# Antibody Fv variants against a phage baseplate assembly protein

The target was a phage baseplate assembly protein from Enterobacteriaceae.

Target sequence: MIGMDRRTGRAVSDTEQLISRLGQVMTTPKGARNRLRDFGSDVLKYYSANITPTTALLMKSAASDALTEPVNGLLDFECSKINIHPREAGCVMEFVGVFNGKTETVSVPLNV

Starting Fv, with the heavy chain (HC) and light chain (LC) each numbered sequentially: VH: QITLKESGPTLVKPTQTLTLTCTFSGFSDDPFSLQASWIRQPPGKALEWLASILELDAKDYNPSLKSRLTVTKDTSKNQVVLTMTNMDPVDTATYYCARMSSNTLDYWGQGTLVTVSS VL: DIQMTQSPSSLSTSVGDRVTITCRASQDIDDELAWYQQKPGKAPKLLIYDADKLHSGVASRFSGSGSGTDFTFTISSLQPEDVATYFCQQDLLYPFTFGQGTKLEIK

A model of the two together, with the target as the first chain:
Amino acid sequence: MIGMDRRTGRAVSDTEQLISRLGQVMTTPKGARNRLRDFGSDVLKYYSANITPTTALLMKSAASDALTEPVNGLLDFECSKINIHPREAGCVMEFVGVFNGKTETVSVPLNV
Amino acid sequence: QITLKESGPTLVKPTQTLTLTCTFSGFSDDPFSLQASWIRQPPGKALEWLASILELDAKDYNPSLKSRLTVTKDTSKNQVVLTMTNMDPVDTATYYCARMSSNTLDYWGQGTLVTVSS
Amino acid sequence: DIQMTQSPSSLSTSVGDRVTITCRASQDIDDELAWYQQKPGKAPKLLIYDADKLHSGVASRFSGSGSGTDFTFTISSLQPEDVATYFCQQDLLYPFTFGQGTKLEIK
């Protein structure tokens, strides 16, 4: 759904909405919603301040599983690659895939 | 077809700061989305990754060299710039820039040999 | 840091022979491995990404396989133009690291 800024008439892009949906799924632990117990991901289960190769692989696997879960509403994004970029405070998850027929790279910060 | 070209000095004295520029051409995509890495190769030795610049100006540095490295992007010129402080003869190497696509270095510049001599 | 160890360090063989080079990662990197060819005085050229995927414009005699920690690069039938040094590289997590290279020569 495209939102509108009524003062300027500008539309929020479909890509900005994709970033928001990815962020919501990747930061919501499974079971956090009573009606949608499968909504979310196990990404934060493996997240840590010190990301190692092992935890990076676990986070990528959890994110990949979440992308294919229909209740998460992400099936319109055909993800082909997930990269983990550690930061001093948190990390950035980079998602590469096809959205609206175009290859997109979408970055989702995990945590403040 | 994307091409990359490194430019900068080929001879640097110890303690000086090295500045190298990588210019991308044949790149028609949004310059803001340009991702690149700097890699060096001392004569007869293995390649060593130095730094990357990602979308949204995010940056990663080799931890062993982080205090000496700065990478920046000039989207108006399709350029990525590496600055390395306090050069030493051990830093003599061929310096490459490469385009980064999903962490893969798919196109490389021809490289520039930088000699550090006292 | 993830160390990448290549074997052999050098190899001399005949045109038409099958060539095999191995790369071992010190930790599980799934399929996050690339292979490069570097001819003397030239920049590296990407051949294989994600362990087994051929980069655009690369000859089909080149291939890769493996996952986890053990990876193999193969040239099915060596050609004279394949004389080069070959490197593996992990791209799972920075610092991105390269193997020390395998120098391939023709007898």

All structures and effects described here were predicted rather than measured, and real binding may differ.

Mutant 1. LC Y94L replaced a CDR-L3 tyrosine that had no consistent contact with the target. Predicted affinity fell sharply relative to the starting design. The complex could no longer be modelled with confidence. Direct contacts did not explain the loss, though the aromatic ring may have supported the shape of the loop.

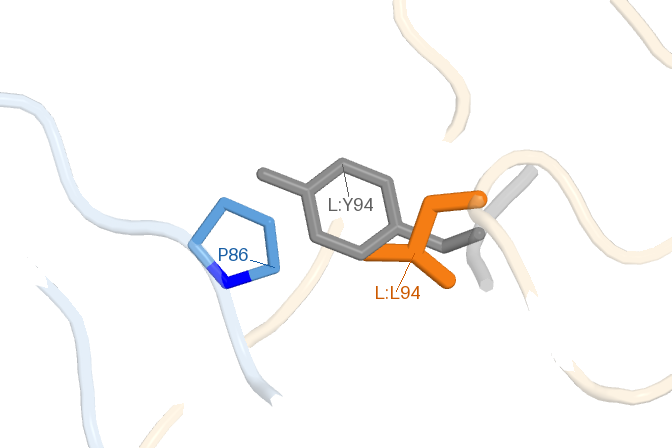
LC Y94L overlaid on the earlier design's pose near target Pro86, with the old side chain in gray, the new one in orange and the target in blue. In every panel, a dashed line is a polar contact in that particular model; the discussion ignores those that don't recur across predictions.

Mutant 2. LC D30G removed a CDR-L1 side chain that only grazed target Leu57. Predicted affinity rose substantially, and this became the best design so far. Gly30 still grazed Leu57, while LC Leu93 gained packing against target Ala56. Removing a charged group beside a hydrophobic patch probably let the light chain settle against the target helix.

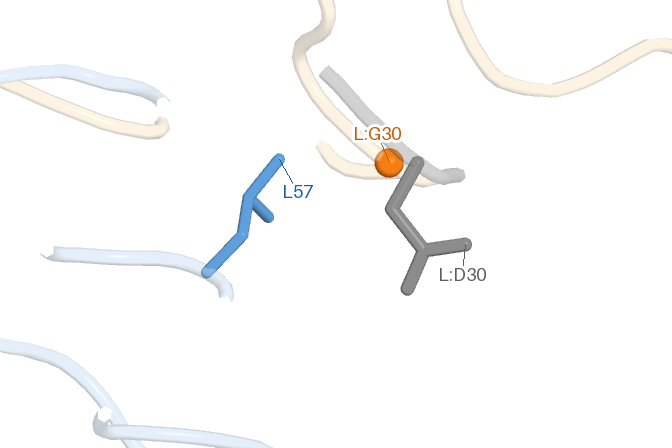
LC D30G beside target Leu57.

Mutant 3. In CDR-H3, HC N103T changed an asparagine that rested against Asn83 on a target strand. Predicted affinity fell, and the change was dropped. Thr103 packed against the same residue, so the contacts gave no clear cause; its branched shape may have fitted less well.

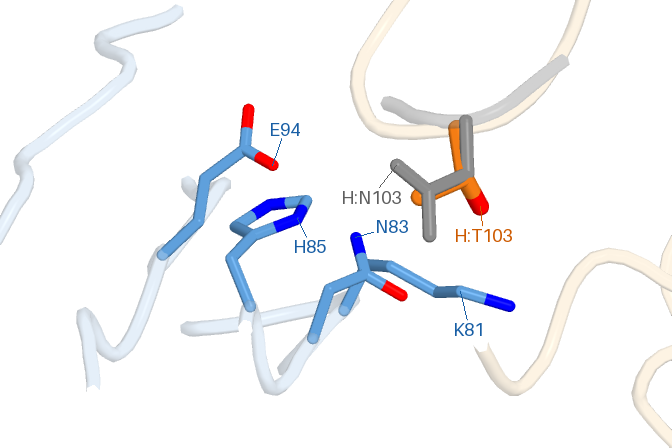
HC N103T with target Lys81, Asn83, His85 and Glu94.

Mutant 4. HC S102E altered the neighbouring CDR-H3 serine, which hydrogen-bonded to target Asn83. The result was a large fall in predicted affinity. Glu102 lay against target Lys81 and Val96 and made no such bond. The longer side chain apparently overshot a partner that a small hydroxyl group could reach.

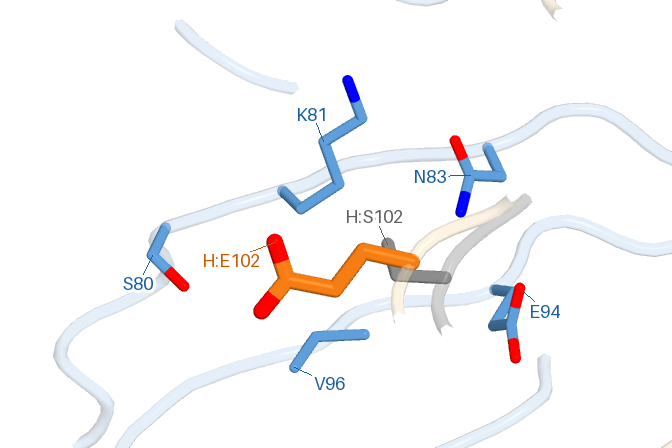
HC S102E among target Ser80, Lys81, Asn83, Glu94 and Val96.

Mutant 5. HC N103S shortened the asparagine that packed against target Asn83. Predicted affinity fell far below that of the best design so far. Ser103 formed a hydrogen bond to Asn83, but HC Ser102 lost its own. The new bond seemed to come at the cost of a more favorable arrangement of the loop.

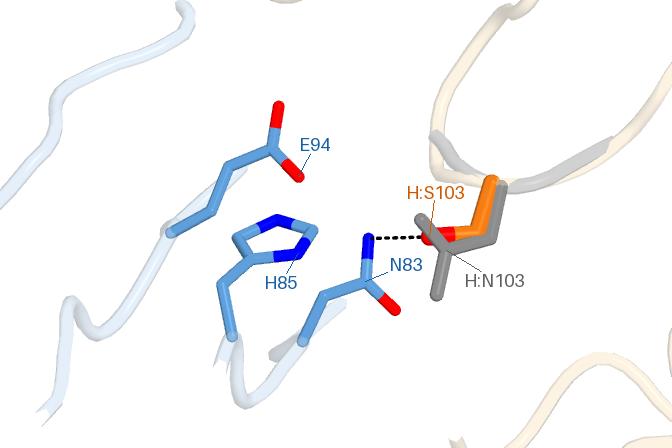
HC N103S near target Asn83, His85 and Glu94.

Mutant 6. HC S102D put a short acidic side chain in place of the serine bonded to target Asn83. Predicted affinity fell steeply, and no reliable binding pose emerged. Both acids had now fared badly here, perhaps because a carboxylate cannot donate a hydrogen bond and is costly to bury near target Glu94.

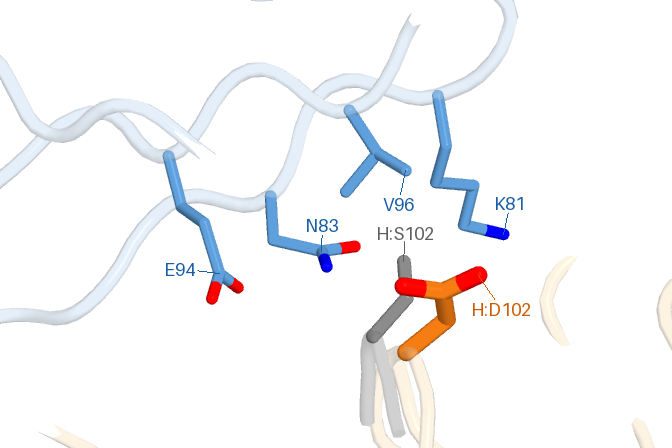
HC S102D with target Lys81, Asn83, Glu94 and Val96.

Mutant 7. LC E32W exchanged the CDR-L1 glutamate that formed salt bridges with target Lys60 and Lys81. A large fall in predicted affinity followed, and the placement of the Fv became uncertain. Tryptophan offered the lysines no countercharge, and its bulk probably crowded the site.

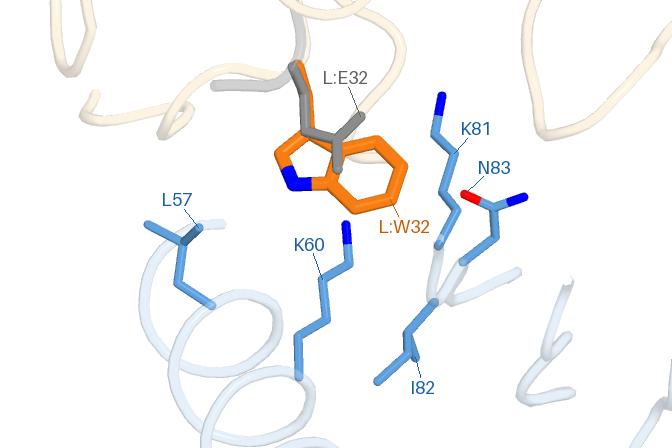
LC E32W with target Leu57, Lys60, Lys81, Ile82 and Asn83.

Mutant 8. HC D60E lengthened the CDR-H2 aspartate that was salt-bridged to Arg87 in a target loop. Predicted affinity fell. Glu60 kept the salt bridge, so charge pairing did not account for the difference. The extra methylene may have made the geometry less comfortable.

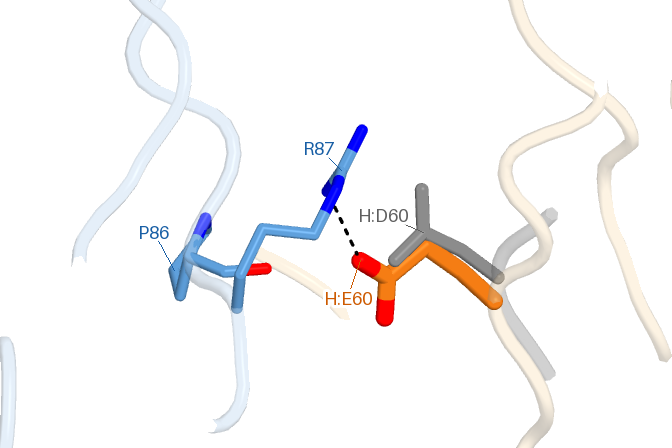
HC D60E beside target Pro86 and Arg87.

Mutant 9. HC N103S was combined with LC D91K in CDR-L3. HC Asn103 had packed against target Asn83, whereas LC Asp91 had no regular target partner. Predicted affinity fell, and neither change was kept. Ser103 only brushed target Asn83, His85 and Glu94, and Lys91 sat near the like charge of target Lys81. Elsewhere, HC Lys66 gained a salt bridge to target Glu88. The fall was smaller than with N103S alone, so D91K may have compensated in part by shifting the pose.

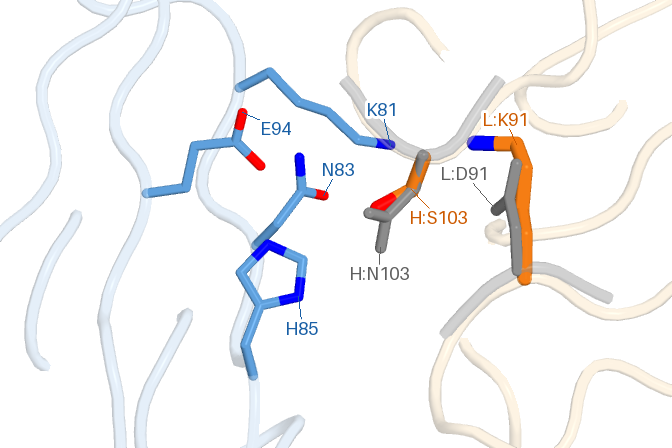
HC N103S and LC D91K with target Lys81, Asn83, His85 and Glu94.

Mutant 10. LC L92V trimmed a CDR-L3 leucine that lay against Pro53, Leu57 and Lys60 on the target helix. Predicted affinity fell sharply. There was no dependable model of the new contacts, but valine was probably too short to cover that face of the helix.

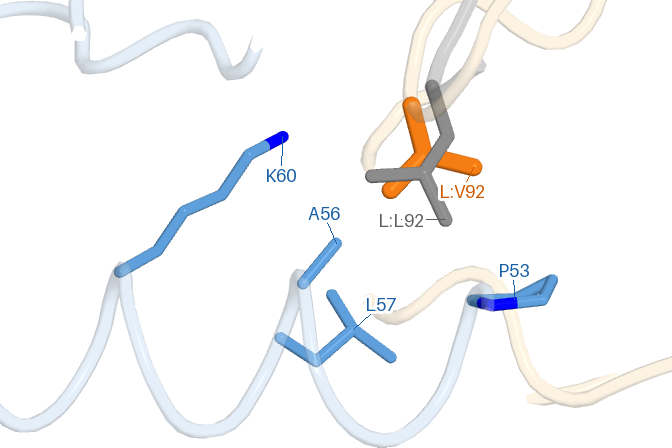
LC L92V with target Pro53, Ala56, Leu57 and Lys60.

Mutant 11. LC L93V shortened the next leucine, which contacted target Ile51, Thr52, Pro53, Ala56 and Pro86. Against the best design so far, predicted affinity fell. Val93 retained only Pro53. LC Leu92 picked up target Ala56 and LC Tyr94 hydrogen-bonded to target His85, but these gains apparently did not replace the lost packing.

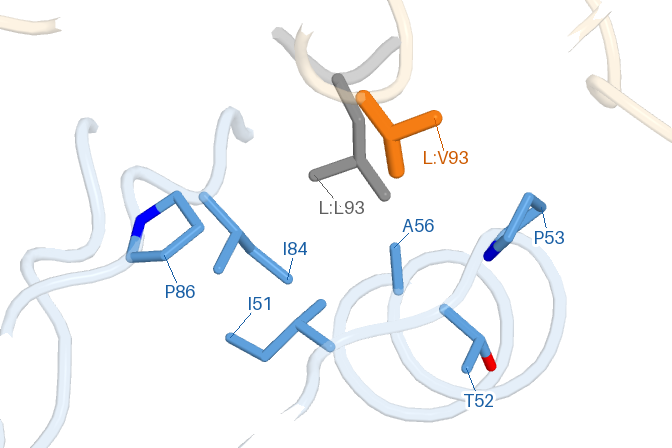
LC L93V among target Ile51, Thr52, Pro53, Ala56, Ile84 and Pro86.

Mutant 12. HC L56G and HC D60Q were made together in CDR-H2. Leu56 had no persistent target contact, and Asp60 paired with target Arg87. Predicted affinity rose, and both changes were carried forward. Gly56 also lacked a stable contact, while Gln60 traded the salt bridge for a hydrogen bond to the backbone of target Pro86. LC Tyr94 gained a hydrogen bond to target His85, and LC Leu93 lost its packing with target Ala56. The new bonds or a more flexible loop could have helped, but neither change was tested alone.

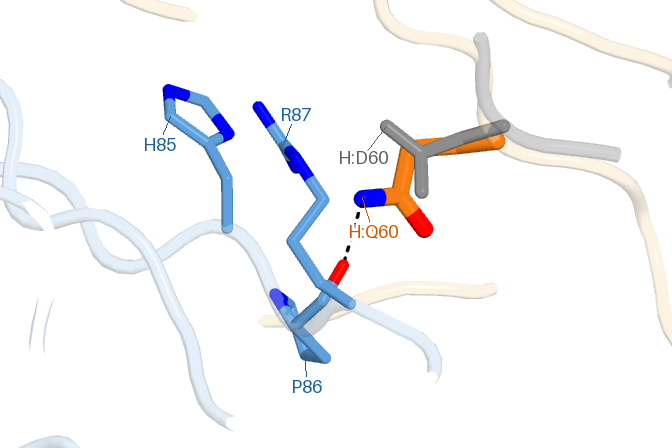
HC D60Q beside target His85, Pro86 and Arg87.

Mutant 13. LC L93K placed a charge where leucine packed against target Ile51, Thr52, Pro53 and Pro86. Predicted affinity fell a long way, and the Fv could not be positioned reliably. This largely nonpolar patch probably offered nothing to repay the cost of stripping water from a lysine.

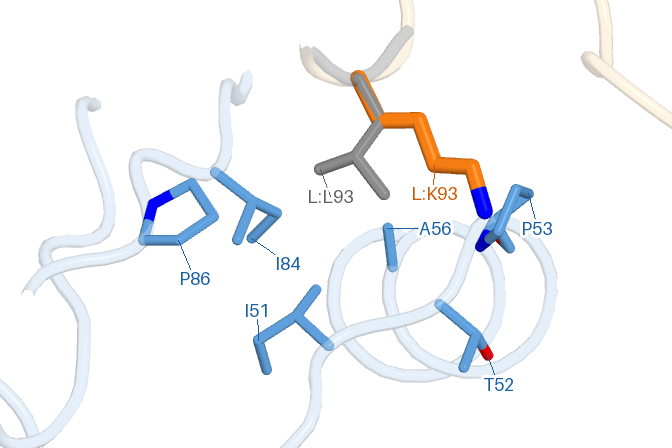
LC L93K overlaid on the earlier design's pose, with target Ile51, Thr52, Pro53, Ala56, Ile84 and Pro86.

Mutant 14. HC S101Y enlarged a CDR-H3 serine that made no consistent target contact. Predicted affinity rose, making this the best design so far. Tyr101 only skimmed target Thr103, but HC Pro31 in CDR-H1 now packed against target Thr103, Glu104 and Thr105. The benefit was probably indirect, with the ring helping to seat CDR-H1 on that strand.

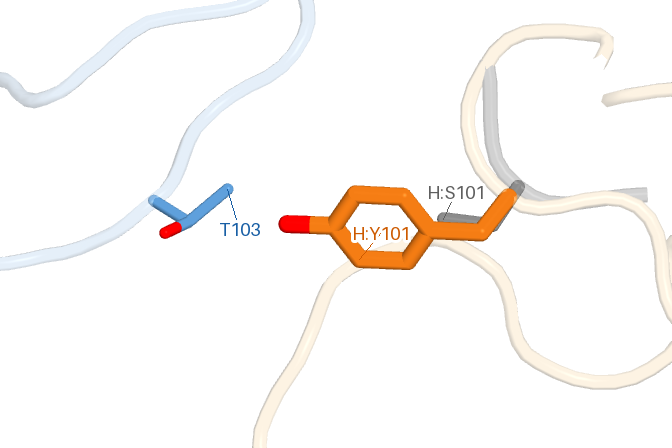
HC S101Y near target Thr103.

Mutant 15. LC G30F added an aromatic ring at the glycine that lightly touched target Leu57. Predicted affinity fell heavily, leaving no trustworthy model of the complex. Since glycine had outperformed both aspartate and phenylalanine, limited space or backbone flexibility seemed a better explanation for this position than charge alone.

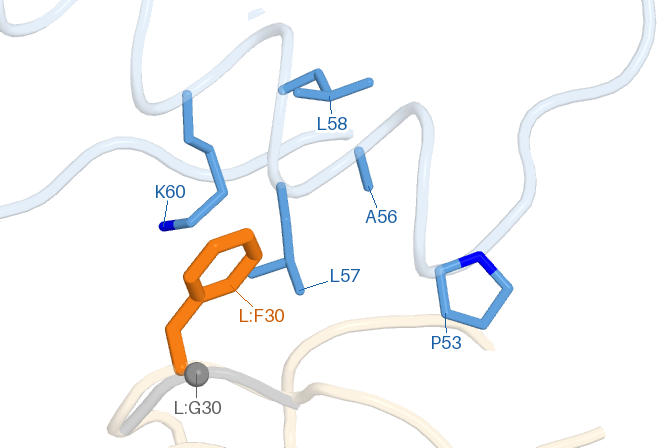
LC G30F overlaid on the earlier design's pose, with target Pro53, Ala56, Leu57, Leu58 and Lys60.

Mutant 16. LC D28M replaced a CDR-L1 aspartate that leaned on target Leu57. Predicted affinity was essentially unchanged, and the aspartate stayed. Met28 made only glancing contact with target Pro53 and Leu57, so it probably buried too little hydrophobic surface to matter.

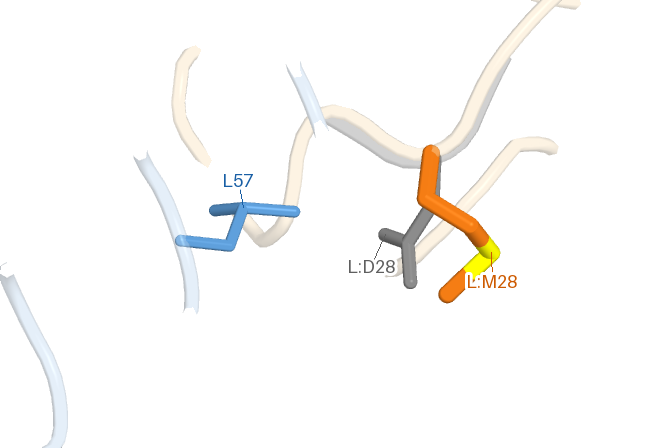
LC D28M beside target Leu57.

Mutant 17. LC I29E put an acid in place of a CDR-L1 isoleucine in marginal contact with target Leu57. Predicted affinity held about level, and the change was not adopted. Glu29 touched Leu57 just as lightly, suggesting that this side chain contributed little to the interface.

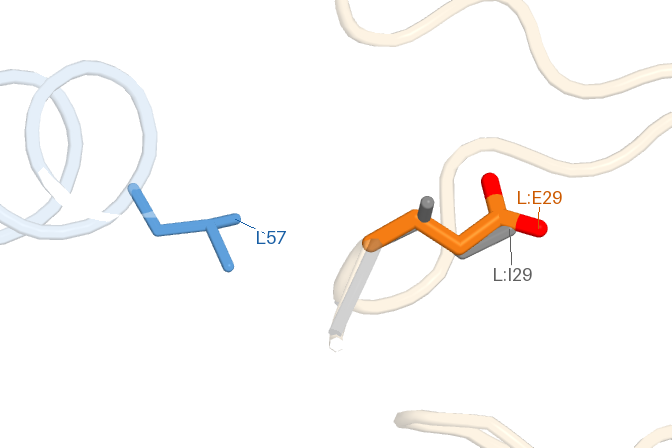
LC I29E beside target Leu57.

Mutant 18. LC L93S substituted a small polar residue for the leucine resting on target Ile51, Thr52, Pro53 and Pro86. Predicted affinity fell. Ser93 kept only Pro53, and HC Pro31 lost its packing along target Thr103 to Thr105. HC Gln35 gained a hydrogen bond to target Glu94 and LC Asp50 packed against target Lys81, but these apparently did not offset the losses. As with valine, the side chain seemed too small for the patch.

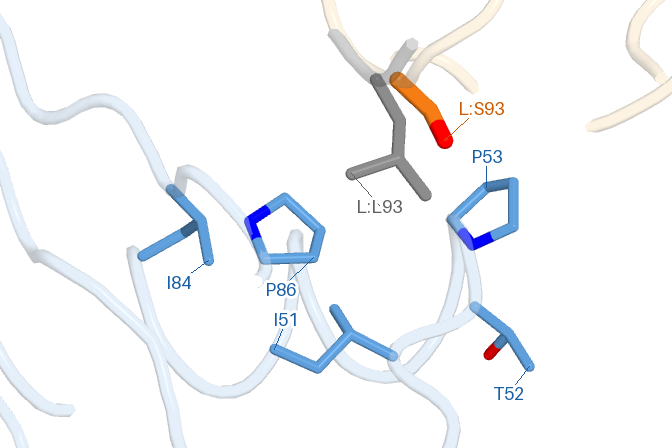
LC L93S among target Ile51, Thr52, Pro53, Ile84 and Pro86.

The best design overall was mutant 14, which carried LC D30G together with HC L56G, D60Q and S101Y. Its predicted affinity was far above that of the starting design, and its interface was modelled with confidence.

Final Fv: VH: QITLKESGPTLVKPTQTLTLTCTFSGFSDDPFSLQASWIRQPPGKALEWLASILEGDAKQYNPSLKSRLTVTKDTSKNQVVLTMTNMDPVDTATYYCARMYSNTLDYWGQGTLVTVSS VL: DIQMTQSPSSLSTSVGDRVTITCRASQDIGDELAWYQQKPGKAPKLLIYDADKLHSGVASRFSGSGSGTDFTFTISSLQPEDVATYFCQQDLLYPFTFGQGTKLEIK

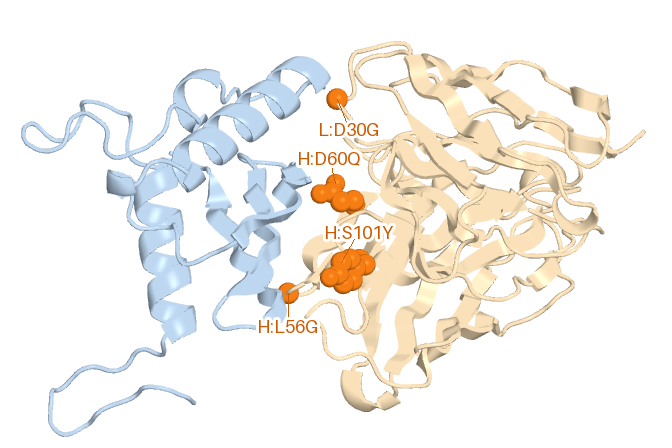
The final complex, with the target in pale blue, the Fv in pale orange and the side chains that differ from the start as orange spheres.

On the target helix, the predictions favored hydrophobic side chains with enough reach: LC Leu92 across target Pro53, Leu57 and Lys60, and LC Leu93 between target Ile51 to Pro53 and Pro86. Nearby, they favored glycine at LC position 30 and an acid at LC position 32 to pair with target Lys60 and Lys81. LC Asp50 also paired with Lys81 but was never varied. Tyrosine was preferred to leucine at LC position 94, where in the final design it hydrogen-bonded to target His85 and packed against His85 and Pro86. LC positions 28 and 29 each tolerated a very different side chain.

Along the target strands, the predictions favored the small, neutral polar pair HC Ser102 and Asn103 at target Asn83. They also favored tyrosine at HC position 101, which came with HC Pro31 packing on target Thr103 to Thr105. In CDR-H2, Gly56 and Gln60 were favored as a pair, with the glutamine bonding to the backbone of target Pro86.

The changes to avoid, by these predictions, were shortening either CDR-L3 leucine, placing lysine at LC position 93, adding a large ring at LC position 30 or 32, putting an acid at HC position 102, and swapping HC Asn103 for serine or threonine. Keeping a salt bridge or adding a hydrogen bond was not enough by itself to preserve predicted affinity.